# Mutating an antibody Fv against a Hyalangium DUF5666 protein

The target, a DUF5666 domain-containing protein from Hyalangium (possibly a single domain of it): MGTLGLVSMPALAQEPPAEVRSLREVSGPITAVNLRGGTVTVELEQANERVELRVDGDTTIFLPGRTGHLADLKAGQRVRAAYEPRERIWVAQWIELLEP

The starting Fv: VH: EVQLQESGPSLVKPSQTLSLTCSVTGDSVTSDKWSWIRKFPGNKLEYMGYIDYDGSTFYHPSLKSRISITRDTSKNQYYLQLNSVTTEDTATYYCARKHLKYWGQGTSVTVSS VL: DIVLTQSPATLSVTPGDSVSLSCRASQSVRLELHWYQQKSHESPRLLIKYILTVKSGIPSRFSGSGSGTDFTLSINSVETEDFGMYFCQQSLTDAITFGGGTKLEIK

Folding the sequences together gives this model.
């Protein structure tokens, strides 16, 4: 952190130009999968927080060598995900299962 | 099932404001990002902008001084206003939802004196 | 703006031919490249999202490939219903852009 701490994503990036994407990315281990509710919870290791992402029929789930479904994800697996904030929920656009 | 339907005038005179309505059924206009896109003669598509769940907007830079996207949540509609139109604004206008999976049927607008 | 250049502009084929449509981006768009079909008097229809993910209900003869700046839509054994316009679209930023399109027509 010290090597990046001088000018890590500085405050200048908090007001991005209109061409900066609204899509945000996170990575970390899955802590919960709710198949009936259509959600996956990911731990944000850098922030020591958890986020619950809604997974719907438009969410692309990348598995090694194929695409998959929410049922293919399990707690303990590491993922990278892109999401958009909505009112009080965060909707996953894609989730990529990471290999060790 | 989400459905979108555009409505508005088919003919607008130069220098006037083009005003279009998108009526949304099957979901709330506050649940997602809602877009306007147009297709010019010659099949060129242009993304115009969106209104997001919190009412914030994005406008394509080439249109930023002329475009306004608004909504009426009680009617479940959102709107396009394009000021000071010219014949180069003649196009088919589409409303669309999310990452452009759901599109309206499109409405043809001619700008002519 | 990120410019998407599609080639060829027109592709004339006989049903049964296999074809490839090219889309090249002016800068890397990572995974954020999508393909649409538009037939006459219809709205655009999403075929493929995120380079290679074919939407449910899309015939298996459609596939996508590529990475970074160079992308391909492939149609194995073109059918008469496939003819129309094909557009690539990037979503790396909110300033979404489309390619100029490829017209697929019967020879």
């Amino acid at each position: 952190m010290g090597t990046l701490g001088l000018v890590s994503m500085p405050a200048l990036a908090q007001e991005p130009p209109a061409e900066v994407r609204s899509l945000r990315e996170v990575s970390g281990p899955i802590t919960a999968v709710n198949l009936r509710g259509g959600t996956v919870t990911v731990e944000l290791e850098q922030a020591n927080e958890r986020v619950e992402l809604r997974v719907d029929g438009d969410t692309t789930i990348f598995l090694p060598g194929r695409t998959g479904h929410l049922a293919d994800l399990k707690a303990g697996q590491r993922v990278r995900a892109a999401y958009e904030p909505r009112e009080r929920i965060w909707v996953a656009q894609w989730i990529e299962l990471l290999e060790p | 099932e989400v459905q979108l339907q555009e409505s508005g005038p088919s003919l607008v005179k130069p220098s006037q404001t083009l005003s279009l309505t998108c009526s949304v059924t099957g979901d709330s206009v506050t649940s997602d990002k809602w877009s306007w896109i147009r297709k010019f003669p010659g099949n060129k598509l242009e993304y115009m902008g969106y209104i997001d769940y919190d009412g914030s907007t994005f406008y394509h830079p080439s249109l930023k001084s002329r475009i306004s996207i608004t909504r009426d949540t009680s009617k479940n509609q959102y709107y396009l206003q394009l000021n000071s139109v010219t014949t180069e604004d003649t196009a088919t206008y589409y409303c669309a939802r999310k990452h452009l999976k759901y599109w309206g049927q499109g409405t043809s607008v001619t700008v002519s004196s | 703006d990120i410019v998407l250049t599609q080639s060829p502009a027109t592709l004339s084929v006989t049903p049964g031919d296999s074809v490839s449509l090219s889309c090249r981006a002016s800068q890397s768009v990572r995974l954020e490249l999508h393909w649409y079909q538009q037939k006459s008097h219809e709205s655009p229809r999403l075929l493929i999202k995120y380079i290679l993910t074919v939407k449910s209900g899309i015939p298996s003869r459609f596939s996508g490939s590529g990475s970074g700046t160079d992308f391909t839509l492939s149609i194995n054994s073109v059918e008469t219903e496939d003819f129309g316009m094909y557009f690539c679209q990037q979503s790396l930023t909110d300033a979404i852009t489309f390619g100029g399109g490829t017209k697929l027509e019967i020879k």

The site combined a strand surface (Thr60, Phe62, Gln93, Trp94) with charged patches around Arg21, Asp58 and Glu84 to Glu87. Numbering is sequential along each chain. Binder residues are always labelled heavy or light, and unlabelled residues are the target's.

All structures and effects on binding here were computed from models of the interface, and none was measured.

## 1. Light Y50T and light L92I

This design underperformed the starting Fv in silico and was dropped. Light Tyr50 in CDR-L2 had rested against Thr60, Phe62 and Trp94, whereas light Leu92 in CDR-L3 only grazed Arg21. The mutant could not be placed reliably, but threonine was plausibly too small to cover the tyrosine's patch.

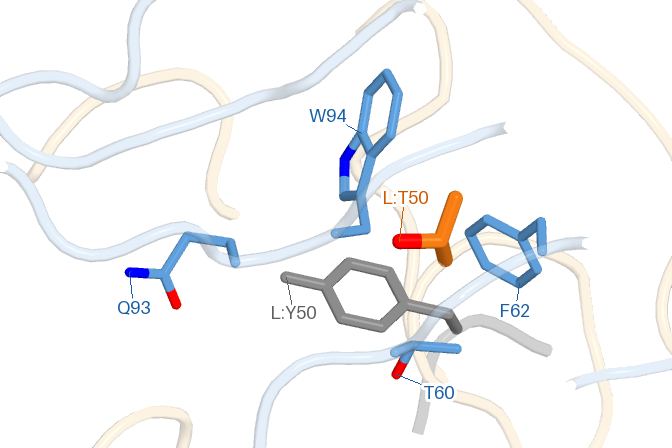
Light Y50T near Thr60, Phe62 and Trp94, with the old side chain gray, the new one orange and target residues blue. Each close-up shows one of several predicted models, with close polar atoms joined by dashes; only those that persist from model to model count as bonds in the text.

## 2. Heavy K33D and heavy Y53W

The pair was predicted to be deleterious, so the starting Fv stayed. Heavy Lys33 had hydrogen-bonded to Ser22 and salt-bridged Glu84, while heavy Tyr53 lay along Pro85, Arg86 and Glu87. No dependable pose emerged. Aspartate might repel Glu84, or tryptophan might crowd the loop.

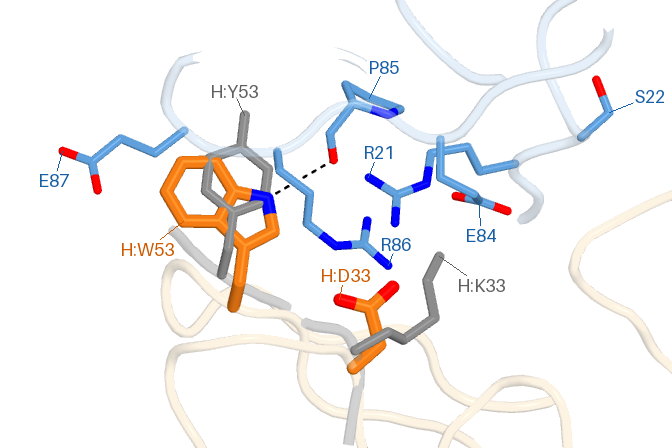
Heavy K33D and Y53W with Ser22 and the Glu84 to Glu87 stretch.

## 3. Heavy D32E and light L92F

These mutations were predicted to be neutral and were not kept. Heavy Glu32 reproduced the aspartate's salt bridge to Arg86 and its proximity to the like-charged Glu84. Light Phe92 made a backbone hydrogen bond to Arg21, which needs no aromatic ring.

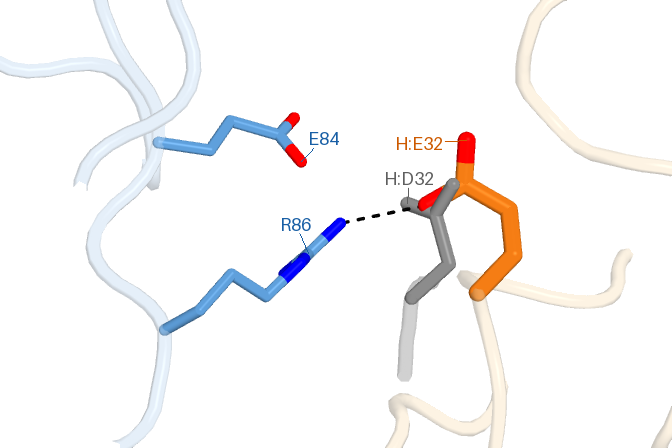
Heavy D32E beside Glu84 and Arg86.

## 4. Light L31F and light T93S

This design outperformed the start in silico and became the running best. In CDR-L1, light Leu31 had contacted Phe62, and phenylalanine reached Trp94 too, probably a better match for that aromatic surface. Light Ser93 traded threonine's contact with Val20 for a hydrogen bond to Glu19. Either mutation could have contributed.

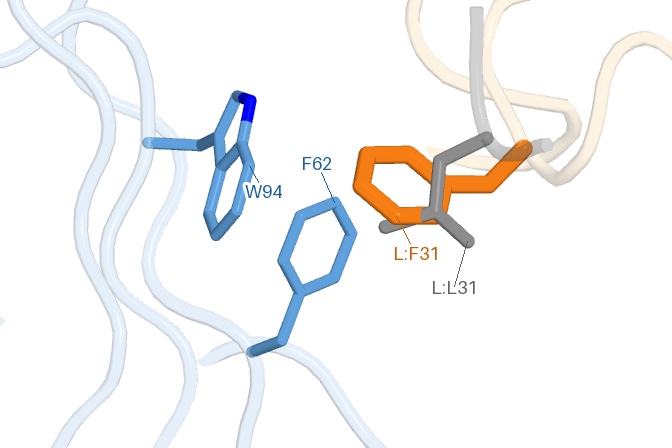
Light L31F with Phe62 and Trp94.

## 5. Heavy D32A and light Y50M

The predicted effect was deleterious, leaving design 4 in place. Heavy Ala32 gave up the Arg86 salt bridge, and light Met50 retained Thr60 and Trp94 but lost Phe62. The binder also shifted, separating heavy His99 from Gln93. New hydrogen bonds to Glu87 and Trp94 apparently did not compensate.

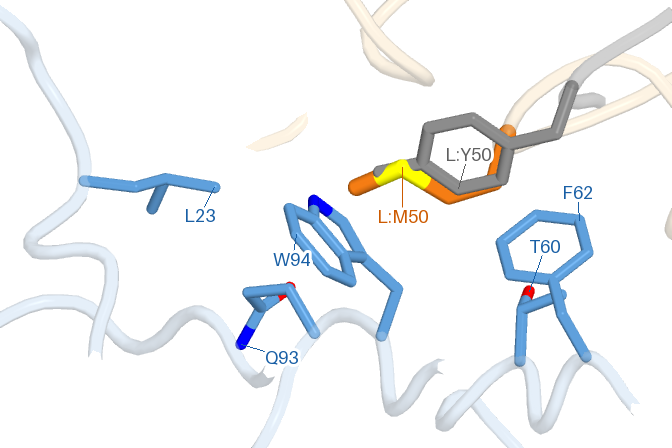
Light Y50M among Thr60, Phe62 and Trp94.

## 6. Heavy S31L and light Y50R

Predicted to be beneficial, this pair became the running best. Light Arg50 left Phe62 but stayed against Thr60 and Trp94, hydrogen-bonding to Thr60, Gln93 and the Asp58 backbone as the pose moved. Heavy Leu31 lost serine's backbone bond to Arg86 and merely brushed Glu87. Arginine's reach into the polar rim seemed the likelier source of the gain.

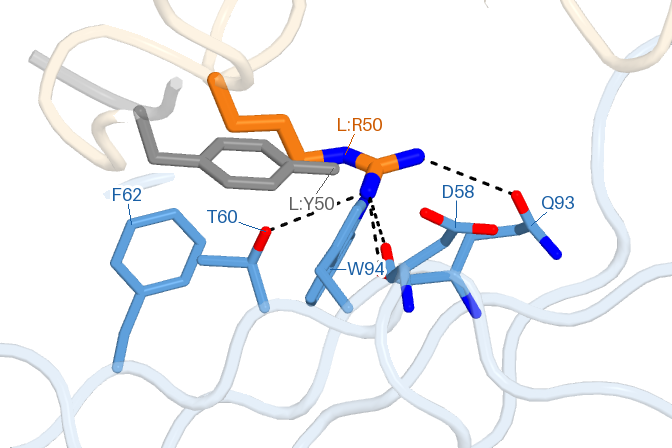
Light Y50R with Asp58, Thr60, Gln93 and Trp94.

## 7. Heavy S56K and light F31G

This design underperformed badly in silico and was discarded. Heavy Ser56 had no persistent target contact, but light Phe31 had covered Phe62, Trp94 and Glu96. The mutant's pose was uncertain. Glycine removes the whole side chain and loosens the loop, making it the more obvious suspect.

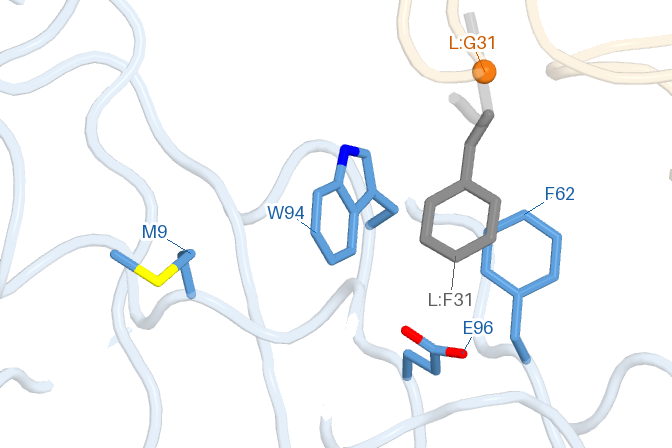
Light F31G near Phe62, Trp94 and Glu96.

## 8. Heavy S56D and light R50Y

The combination was predicted to be strongly deleterious, and design 6 stood. Light Tyr50 recovered Phe62 but surrendered arginine's hydrogen bonds. Heavy Asp56, like serine, made no lasting contact. In the shifted pose, heavy Asp32 lost its Arg86 salt bridge and heavy His99 its bond to Glu84. These losses may have mattered, though the contacts did not clearly explain so large a drop.

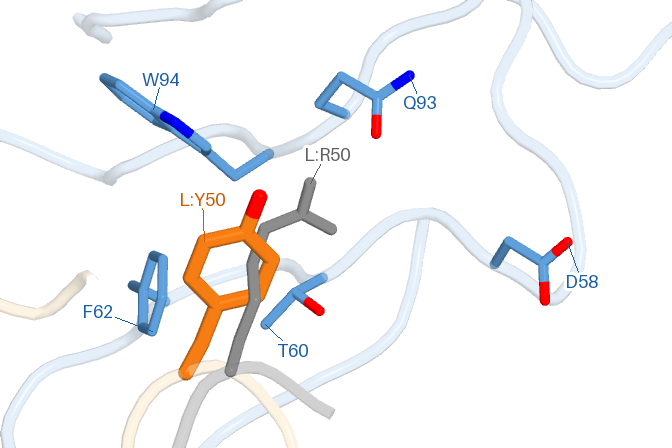
Light R50Y with Asp58, Thr60, Phe62, Gln93 and Trp94.

## 9. Light S28F and light E32I

This design fell far below the running best in silico and was set aside. Light Ser28 had only skimmed Ala13, while light Glu32 hydrogen-bonded to Trp94. Isoleucine's side chain cannot make that bond, but without a trustworthy pose the cause remained open.

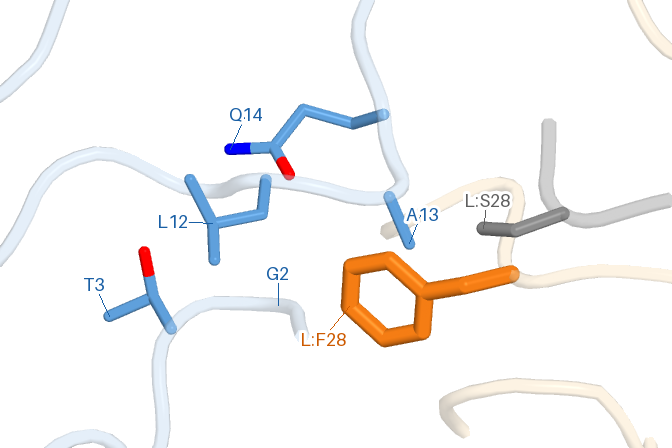
Light S28F near Leu12, Ala13 and Gln14.

## 10. Light E32Y and light R50Y

Together these outperformed design 6 in silico, giving a new running best. Where glutamate had bonded to Trp94, light Tyr32 hydrogen-bonded to Arg21, Glu25 and Trp94 and nestled against Arg21, Leu23 and Trp94. Light Tyr50 again exchanged arginine's polar network for Phe62, and the pose shifted, returning heavy His99 to Gln93.

Because the same reversion appeared in design 8, light Tyr32 probably made the difference. Its ring and hydroxyl suit a pocket that is partly greasy and partly charged.

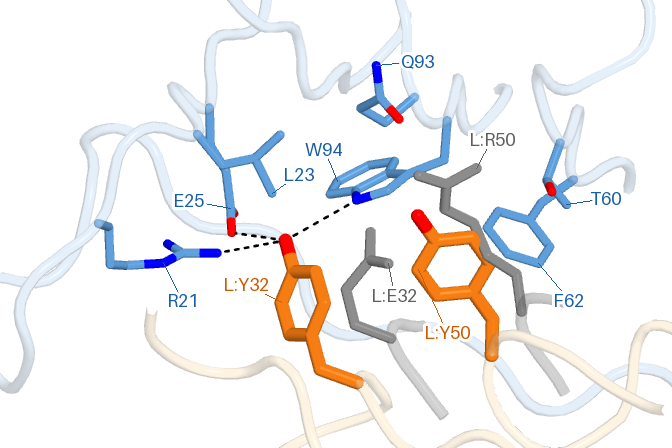
Light E32Y and R50Y with Arg21, Leu23, Glu25, Thr60, Phe62 and Trp94.

## 11. Light T53D and light S93Y

These mutations were predicted to be beneficial and were carried forward as the running best. Light Asp53 kept threonine's contacts with Thr60 and Thr67 and added a hydrogen bond to Thr60. Light Tyr93 lay against Glu19 and Arg21, where serine had by then only grazed Val20 and Arg21. Light Phe31 and light Leu52 also settled onto Phe62. The gain could not be divided between the mutations.

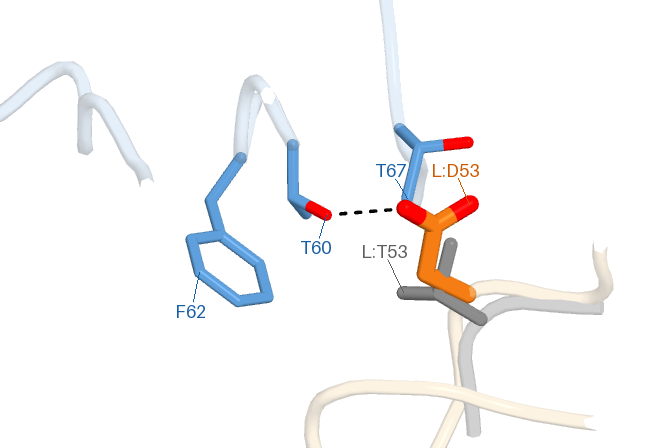
Light T53D with Thr60, Phe62 and Thr67.

## 12. Heavy Y53F and light D53F

This design underperformed in silico, so design 11 remained. Heavy Phe53 held Arg86 and Glu87 but lost Pro85. Light Phe53 contacted Phe62 and Thr67, abandoning Thr60, while light Leu52 lost Phe62. The ring may simply have displaced a neighbour at the price of a hydrogen bond.

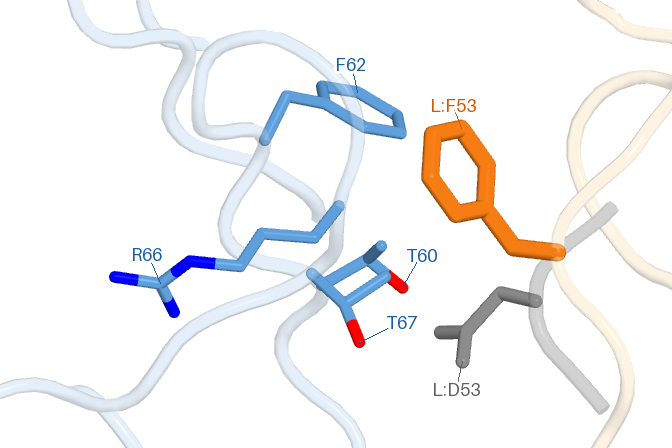
Light D53F with Thr60, Phe62 and Thr67.

## 13. Heavy F58Y and light D94F

A strongly deleterious prediction ruled this pair out. Light Asp94 in CDR-L3 had lain along Val20 to Ser22, bonding to the Val20 backbone and to Ser22's backbone and side chain. Phenylalanine only brushed Pro16 to Ala18 in a shifted pose, and heavy Tyr58 lost its predecessor's contact with Val20. Both mutations thus seemed to release the same target segment.

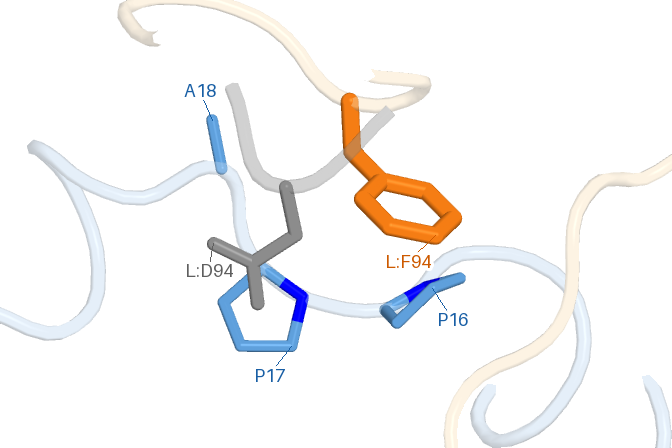
Light D94F near Pro16, Pro17 and Ala18, with the old binder laid onto the new pose.

## 14. Heavy Y50Q and light K49L

This design underperformed the running best in silico and was not retained. Heavy position 50 hardly met Ser22 with either side chain. Light Lys49, a framework residue, had hydrogen-bonded to the Asp58 backbone, whereas leucine just grazed Asp58 and Thr60. Losing that donor was the clearest candidate explanation.

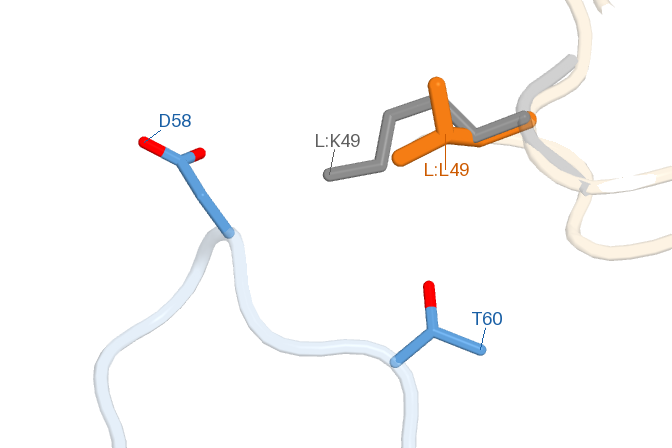
Light K49L beside Asp58 and Thr60.

## 15. Heavy F58Q and light Y32L

The prediction was strongly deleterious, and the running best was unchanged. Light Leu32 kept only a faint contact with Trp94, losing tyrosine's hydrogen bonds and its contact with Leu23. Heavy Gln58 scarcely reached Val20. The pose moved, breaking heavy-chain bonds to Ser22, Glu84 and Arg86. As in design 9, a purely aliphatic residue seemed ill-suited to light position 32.

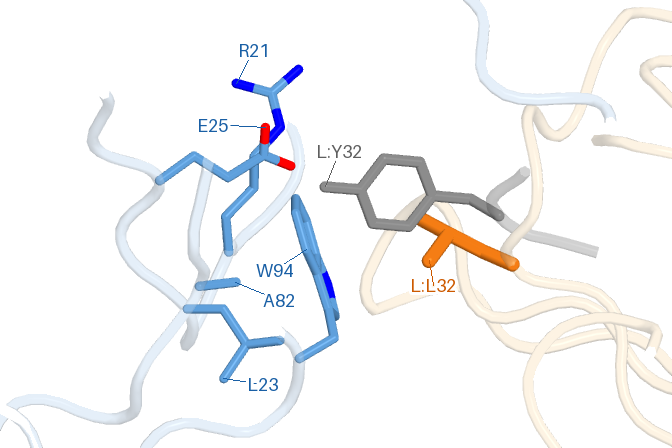
Light Y32L with Arg21, Leu23, Glu25 and Trp94.

## What this target wants from a binder

Design 11 was the best overall, far outperforming the start in silico with a confidently modelled interface. It carried heavy S31L and light L31F, E32Y, T53D and T93Y.

Its sequence: VH: EVQLQESGPSLVKPSQTLSLTCSVTGDSVTLDKWSWIRKFPGNKLEYMGYIDYDGSTFYHPSLKSRISITRDTSKNQYYLQLNSVTTEDTATYYCARKHLKYWGQGTSVTVSS VL: DIVLTQSPATLSVTPGDSVSLSCRASQSVRFYLHWYQQKSHESPRLLIKYILDVKSGIPSRFSGSGSGTDFTLSINSVETEDFGMYFCQQSLYDAITFGGGTKLEIK

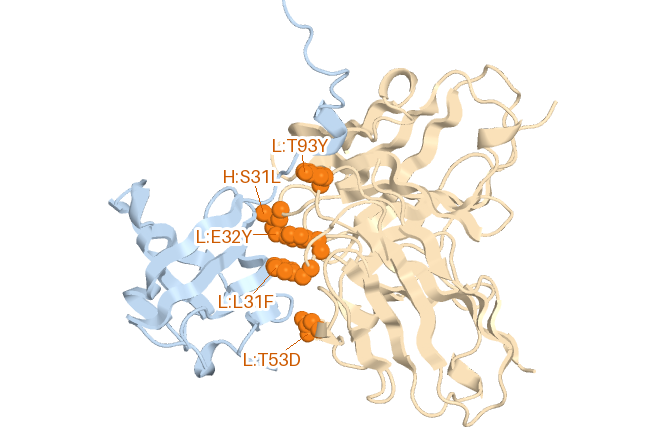
The final complex, with the target pale blue, the binder pale orange and side chains that differ from the start as orange spheres.

Although every mutation was tested with a partner, the predictions favored an aromatic centre over Phe62 and Trp94, formed by light Phe31, light Tyr32 and light Tyr50. Light position 32 did best with a ring that could also hydrogen-bond. Light position 50 accepted arginine too, depending on context.

Around that centre, they favored polar partners: light Asp94 at Ser22, light Asp53 at Thr60 and light Lys49 at the Asp58 backbone. Heavy Lys98 and heavy Lys101 paired with Asp58, heavy Lys33 and heavy His99 with Glu84, and heavy Asp52 with Arg86. Heavy Tyr53, heavy Phe58 and light Tyr93 laid rings against the edges.

The predictions argued against shrinking the central aromatics, reversing the charge facing Glu84, or replacing the hydrogen-bonding side chains at light positions 32, 49, 53 and 94 with purely hydrophobic ones.